The target is a HicB family antitoxin from a toxin-antitoxin system of Chromatium okenii, possibly just one domain of the full protein. The site spans several strands, their adjoining loops and one face of a helix.

Target sequence: MNTMIYRGYTAHVEYDERDQILFGRVLGIKAIIGFHGETVAELRQDFENAIDFMIEDCHKNGKNPEQPVDGKIMLDVPPEVHGAVLVAVQTAGTSLNQWAAKEPLIYLMFSTLPF

The starting binder is a 126-residue nanobody: DVQLVESGGGLVQAGGSLRVSCAASGRISRAYIMGWFRQAPGKEREFVAAIIWRGGSTYYADSVKGRFTISRDSAKNTVYLQMNSLKPEDTAVYYCAAGGYFDPDTGSPNDRDDYWGQGTQVTVSS

Modelled complex:
């Protein structure tokens, strides 16, 4: 809900009423990255700068930056669910990827599907 | 322009507790993350704990989880590390650091945009 995305990296953002400032932290990687701003525009710029800095710093230190998620999910489903999904995809006249991507929660609810 | 001064180190027996402090001066409102690294003799510096200044999210190395607590006092621009259930392997110089990001997999002394204190010695006797 309260997220920003840049170069595939996702961050959680919040408002701090005490300091009247927006702030965030990057999710899904081990590196600890925070950012903040007084406006949404400043917050986004600070987020983008933080990611660019982390990537630049990794390269200068001879390291590969941690990669964000790649959008691939392996799901392991019961055979009856697998068959129902295949029938639904064929009936819809689309591909499994297009069918599943219409509802991102579907990826999270199903077990691994080979592609 | 951030200067960091550690204090509170000392000698303590195993199983004991100690609190170290890191007072920041300068433009602390620009620091994104503050935290602690430590270095034992003959070993590489390692991550201990960090706090994101805005919002107060905390992070710990596996070796100290459940025993150490990082906290902040915004009015004093100070970060604390409460160390409980201390073990001889916790003996090290503890460095306060502030910067734009921390990599918990390395104790890298980032020369760019990071600030480091001079360190405070913590010695845990068996």
């Amino acid at each position: 809900m309260n997220t920003m995305i840049y170069r595939g990296y996702t961050a959680h953002v919040e408002y701090d009423e005490r300091d009247q400032i927006l702030f965030g932290r990057v999710l899904g990687i081990k590196a600890i990255i925070g950012f903040h701003g007084e406006t949404v525009a400043e917050l986004r710029q600070d987020f983008e700068n933080a990611i660019d800095f982390m990537i630049e710093d990794c390269h200068k230190n001879g390291k590969n930056p941690e990669q964000p998620v790649d959008g691939k999910i392996m799901l392991d489903v019961p055979p009856e669910v697998h068959g129902a999904v295949l029938v639904a995809v064929q009936t819809a006249g689309t591909s499994l990827n297009q069918w599943a991507a219409k509802e991102p929660l579907i990826y999270l609810m199903f077990s691994t599907l080979p592609f | 322009d951030v200067q960091l001064v550690e204090s509170g180190g000392g000698l303590v027996q195993a199983g004991g507790s100690l609190r170290v402090s890191c007072a920041a001066s300068g433009r602390i409102s620009r620091a994104y993350i503050m935290g602690w690294f430590r270095q034992a003799p003959g070993k590489e510096r390692e991550f201990v704990a960090a706090i994101i200044w805005r919002g107060g999210s905390t992070y710990y190395a596996d070796s100290v989880k459940g025993r150490f607590t990082i906290s902040r006092d915004s009015a004093k621009n100070t970060v604390y590390l409460q160390m409980n259930s201390l073990k001889p392997e916790d003996t090290a110089v503890y460095y306060c650091a502030a910067g734009g990001y921390f990599d918990p997999d390395t104790g890298s002394p980032n020369d760019r945009d990071d600030y480091w204190g001079q360190g405070t010695q913590v010695t845990v006797s068996s």

Numbering runs sequentially along each chain, without an antibody scheme. Every structure and binding effect described here is predicted by computation, and none is measured in a laboratory.

In the starting model, the binder's I33, F47, I52, Y59, F102 and P104 gather around target I32, on the strand that runs to H36. Binder Y32 and Y101 reach the target helix, at D46 and D57 respectively. Each design below adds mutations to the best design so far, called the incumbent, and is compared with it.

Consider I52V+G100R, which is predicted to improve binding. Glycine at CDR3 position 100 makes no lasting contact, whereas arginine forms a salt bridge with target D46, hydrogen bonds to the G34 backbone and lies against A50 and F53. In CDR2, the smaller V52 gives up target R25 and only grazes I32 and G34. Binder Y32 also loses target G34, and binder R54 loses F23. The arginine, long enough to link strand and helix, is the likelier source of the gain, though neither mutation is tested alone. Both are carried forward.

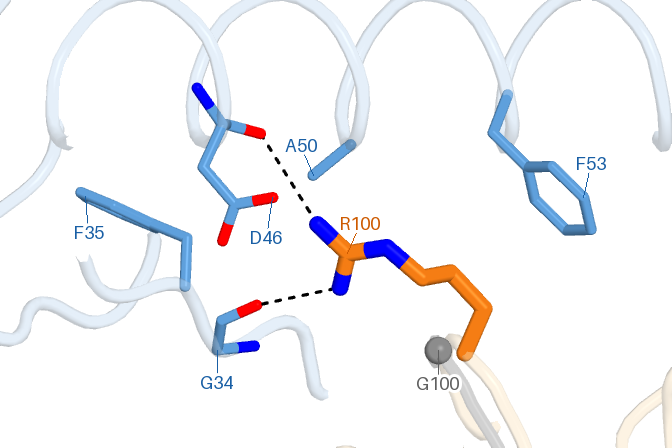
G100R beside target G34, F35, D46, A50 and F53, with the old side chain in gray, the new one in orange and target residues in blue. Dashes in these pictures mark polar contacts in a single prediction; the text counts only contacts that most of the models share.

In comparison to the incumbent, the binder carrying R112Y shows essentially no change in predicted affinity. R112, in CDR3, sits near the like charge of target K60. Tyrosine removes that pairing but only brushes target F53, apparently too little to matter. The incumbent stays.

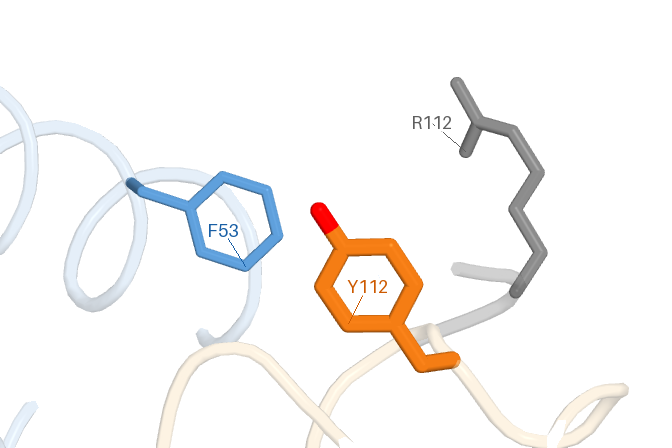
R112Y near target F53, with the old binder laid onto the new pose.

Think of Y32N as a predicted downgrade to binding. This CDR1 tyrosine rests against target F35, H36 and D46 and hydrogen bonds to D46. Asparagine offers only a hydrogen bond to the G34 backbone, which seems a poor trade for the ring's surface and reach in this pose. The mutation is dropped.

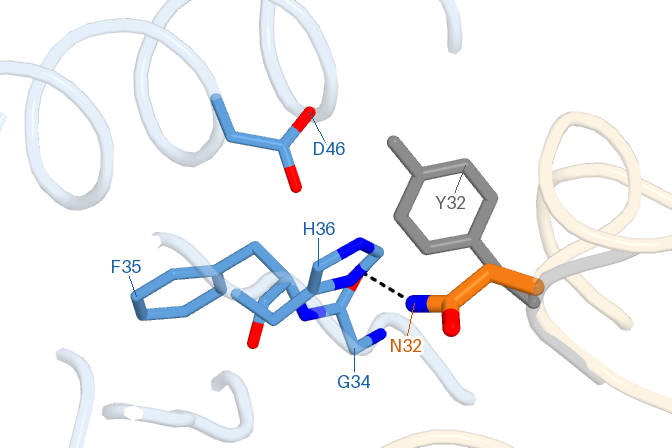
Y32N among target G34, F35, H36 and D46.

Consider Y32F+F102W+R112K, which is expected to worsen binding severely. The design cannot be placed on the target with confidence, so only the old contacts offer clues. Phenylalanine lacks the hydroxyl with which binder Y32 can bond to target D46. Tryptophan adds bulk where binder F102 touches target I32 and pairs with its backbone, and lysine keeps the positive charge that sat near target K60. Any of these may contribute, and none is kept.

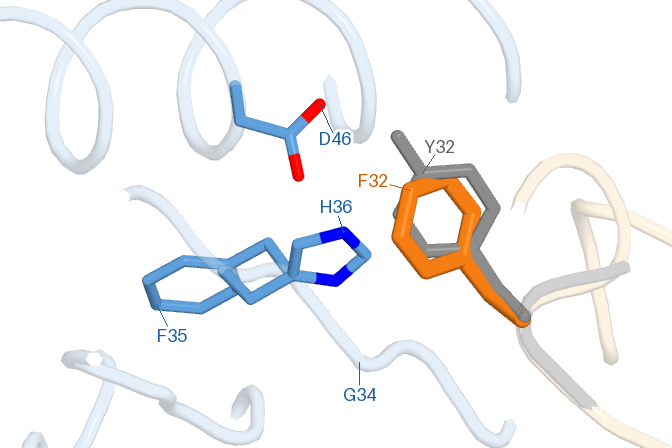
Y32F with target G34, F35, H36 and D46, the variant laid onto the earlier design's pose.

Against the incumbent, the binder carrying R54G+R112Y+D114A shows a predicted gain in affinity. The pose shifts, and Y112 now hydrogen bonds to target D46 while lying along N49, A50 and F53, a stretch of helix well suited to a ring with a polar tip. G54 abandons the arginine's salt bridge to target D19 and its contacts with I21 and H36. Position 114 has no lasting contact before or after.

CDR1 rearranges too: binder Y32 lets go of target F35 and D46, S29 touches and hydrogen bonds to target H36, and R30 forms a salt bridge with target E14. Since R112Y alone is neutral, the gain seems to need at least one of its companions, perhaps because removing R54 lets the binder settle differently. This design becomes the incumbent.

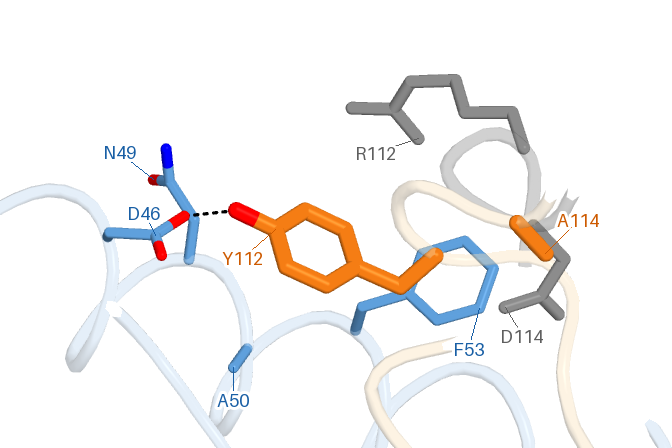
R112Y and D114A with target D46, N49, A50 and F53, the old binder laid onto the new pose.

Think of Y101M+N110S, both in CDR3, as a large predicted downgrade. Methionine meets the same target residues as the tyrosine, A31, I33 and M54, while serine retains only a trace of the asparagine's contact with F53. The pose moves, bringing binder I33 against target I33 and P104 against target I32. However, binder R30 loses target E14, and Y112 loses N49 and its bond to D46. The cost may lie mostly in these indirect losses, and the incumbent stands.

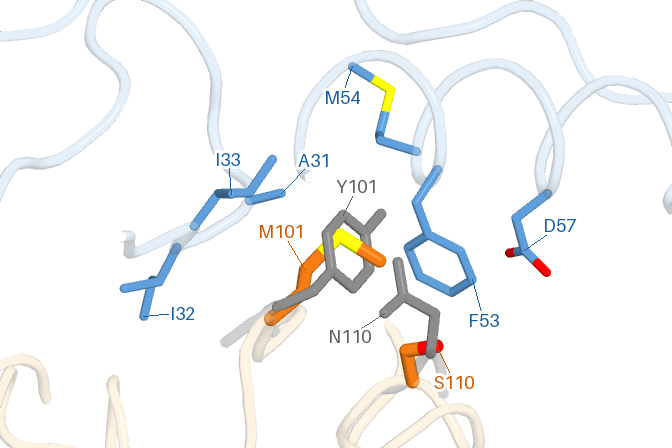
Y101M and N110S beside target A31, I32, I33, F53, M54 and D57.

Consider Y101Q+N110K, which is predicted to weaken binding. Glutamine keeps target I33, trades A31 and M54 for F53, and hydrogen bonds to the A50 backbone. Lysine exchanges contact with target F53 for a salt bridge to D57, and binder Y112 again loses its bond to D46. New polar links apparently do not make up for what is lost on this largely hydrophobic patch. Neither mutation is retained.

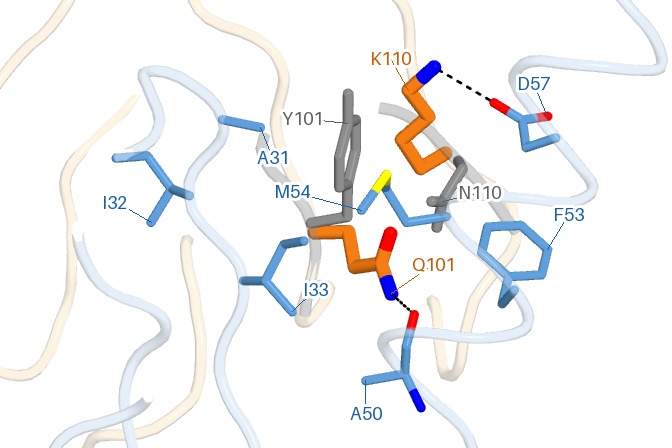
Y101Q and N110K beside target A31, I32, I33, A50, F53, M54 and D57.

Relative to the incumbent, the binder carrying R100Y+P104Y+Y112V shows a steep loss of predicted affinity, and no reliable binding arrangement emerges. Tyrosine cannot replace the charge that R100 presents to target D46, and valine has neither the reach nor the hydroxyl of Y112. Replacing P104, which rests on target K30, may also loosen CDR3. Losing both partners of D46 is a plausible cause, but the effects cannot be separated. The design is set aside.

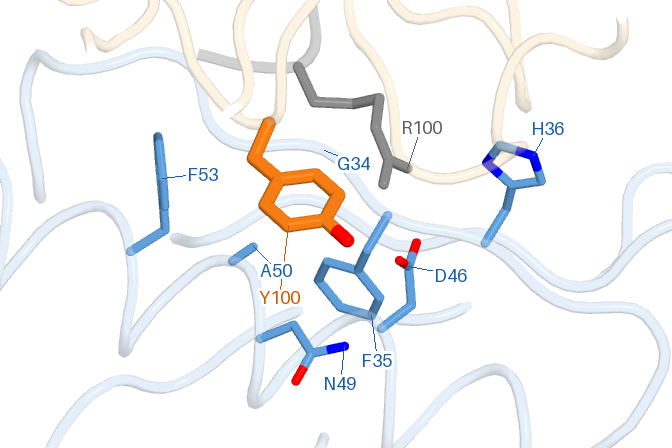
R100Y with target G34, F35, H36, D46, N49, A50 and F53.

Think of R30Q+Y32Q as a major downgrade to predicted binding. Binder R30 pairs with target E14, lies against D16 and F23, and makes a backbone hydrogen bond with R25, while Y32 by now only skims target H36. Neither glutamine holds a contact. The pose shifts, costing binder S29 its bond to target H36 and Y112 its hold on D46 and N49. R30 has more to lose, which suggests that this acidic corner prefers a positive side chain. The incumbent is unchanged.

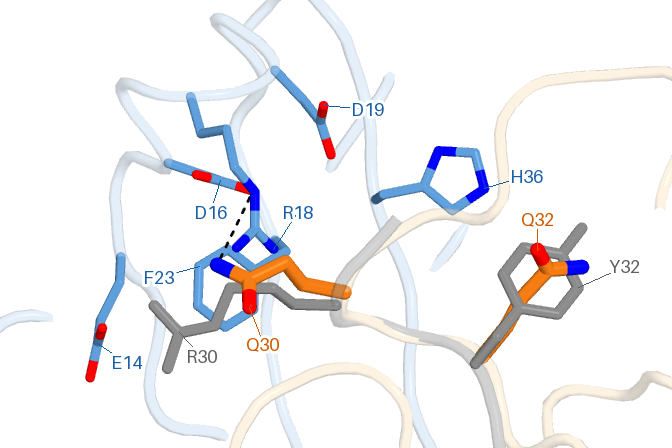
R30Q and Y32Q near target E14, D16, R18, D19, F23 and H36.

Consider R100G+D105N+Y112R, which is expected to worsen binding sharply and yields no trustworthy pose. Positions 100 and 112 revert to their starting residues, removing the side chains that engage target D46, while asparagine neutralizes the charge that binder D105 offers target K30. The reversions also occur without R54, which helps hold the starting design, so there may be too few anchors left. All three mutations are discarded.

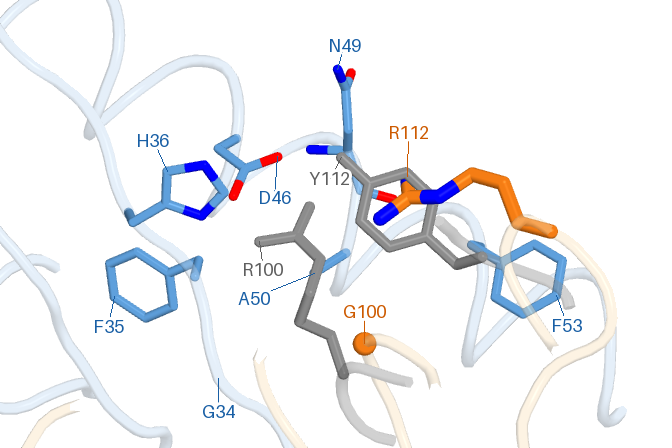
Y112R and R100G with target G34, F35, H36, D46, N49, A50 and F53.

Compared with the incumbent, the binder carrying Y32L+Y101K shows a large drop in predicted affinity. Leucine loses the tyrosine's faint contact with target H36. Lysine still reaches target I33 and M54 but not A31, and brings a charge to nonpolar surroundings. Binder A31 also leaves target H36, and Y112 releases D46 and N49. Every replacement of Y101 coincides with loss of the bond from Y112 to D46, hinting that its ring helps position CDR3, although each comes with a second mutation. The incumbent remains.

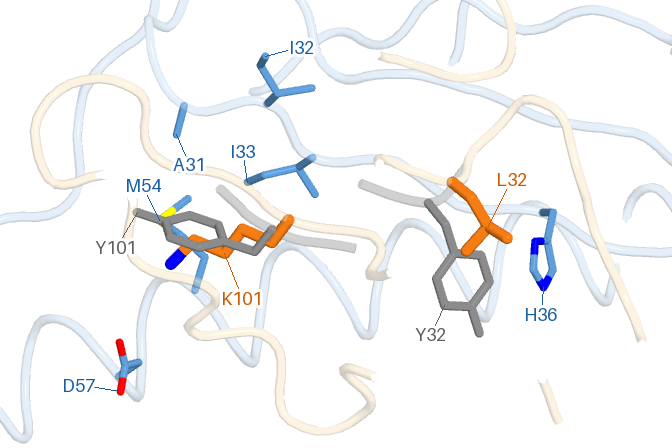
Y101K and Y32L beside target A31, I32, I33, H36, M54 and D57.

Think of S108T as a predicted upgrade to binding. Neither serine nor threonine at this CDR3 position keeps contact with the target, but binder R100 gains contact with target H36. The branched threonine may steady the loop, though the contacts do not establish why it helps. This design is the new incumbent.

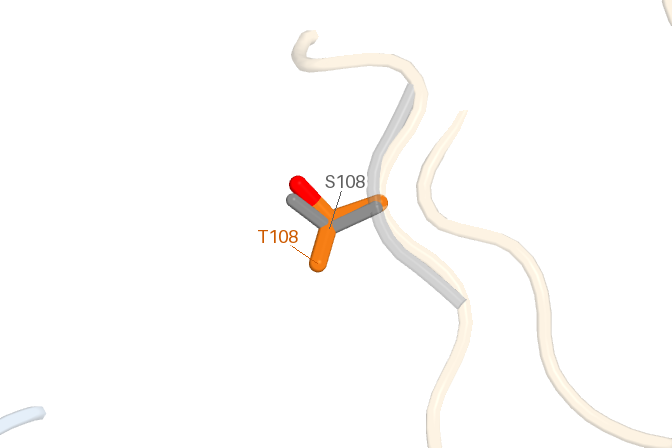
S108T, with no target residue close enough to be drawn.

Consider N110P, which is predicted to worsen binding greatly. Proline loses the asparagine's contact with target F53. Binder Y101 picks up F53 but leaves target A31, and R100 loses both its packing and its hydrogen bond with target H36. Proline restricts the backbone and has no amide hydrogen, so it may distort CDR3 beyond its own position. N110 stays.

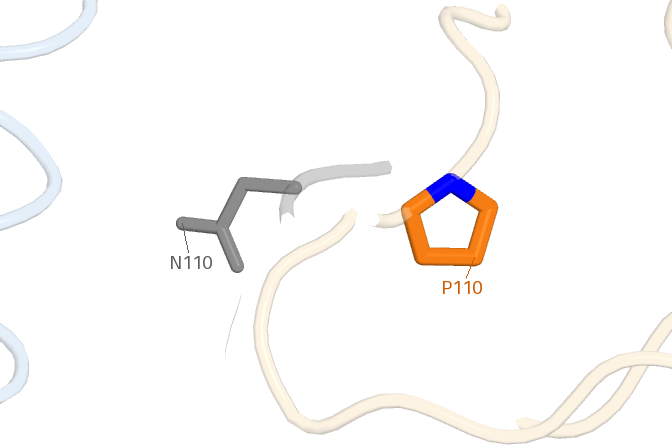
N110P, with the old binder laid onto the new pose and no target residue close enough to be drawn.

Next to the incumbent, the binder carrying R30Q+Y59M+Y112K shows a heavy loss of predicted affinity, and the model leaves its placement uncertain. The mutations touch all three CDRs. Glutamine removes the charge facing target E14, methionine replaces a ring resting on target I32, and lysine replaces the tyrosine spanning D46 to F53. No single mutation can be blamed, and none is carried forward.

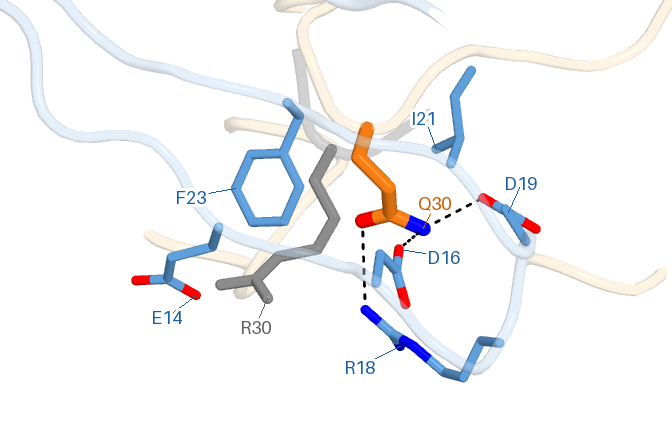
R30Q with target E14, D16, R18, D19, I21 and F23.

Think of V52S as a large downgrade to expected binding. Valine sits against target I32, while the smaller, polar serine makes no lasting contact, and binder R100 loses its hydrogen bond to target H36. Isoleucine and valine both reach I32, so this position appears to need a hydrophobic side chain. The valine is kept.

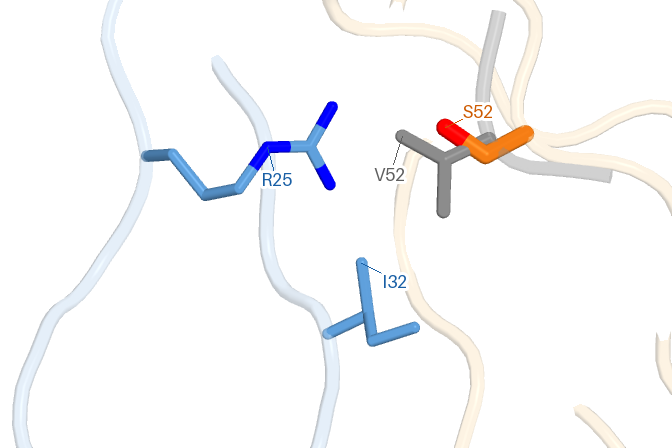
V52S near target R25 and I32.

The best design overall is the one that introduces S108T, and it carries I52V+R54G+G100R+S108T+R112Y+D114A relative to the start. It is predicted to bind far better than the starting nanobody, with a confidently modelled interface.

Final sequence: DVQLVESGGGLVQAGGSLRVSCAASGRISRAYIMGWFRQAPGKEREFVAAIVWGGGSTYYADSVKGRFTISRDSAKNTVYLQMNSLKPEDTAVYYCAAGRYFDPDTGTPNDYDAYWGQGTQVTVSS

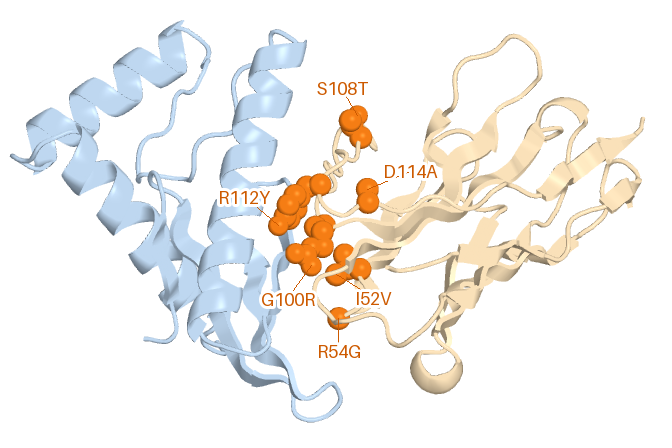
The whole final complex, with the target in pale blue, the binder in pale orange and side chains that differ from the start as orange spheres.

The predictions favor a binder that grips the target's I32 to H36 strand and the neighboring helix together. Binder R100 and F102 pair with the strand's backbone at G34 and I32. Target D46 is best served by a long positive side chain at binder position 100 and, in the shifted pose, a tyrosine at 112 that also covers N49, A50 and F53. Target I32 favors hydrophobic company from binder I33, V52 and Y59, and the patch of target A31, I33 and M54 appears to suit the ring of Y101. Around the edges, binder R30, R27 and D105 complement the charges of target E14, D19 and K30 respectively, while S29 bonds to target H36. Threonine is favored at binder position 108 despite making no lasting contact.

The clearest things to avoid, each tested alone, are serine at binder position 52, proline at 110 and, in the earlier pose, asparagine at 32. Evidence from combined mutations also argues against replacing binder R30, R100, Y101 or Y112, and against accepting a new contact at the price of the bonds to target D46.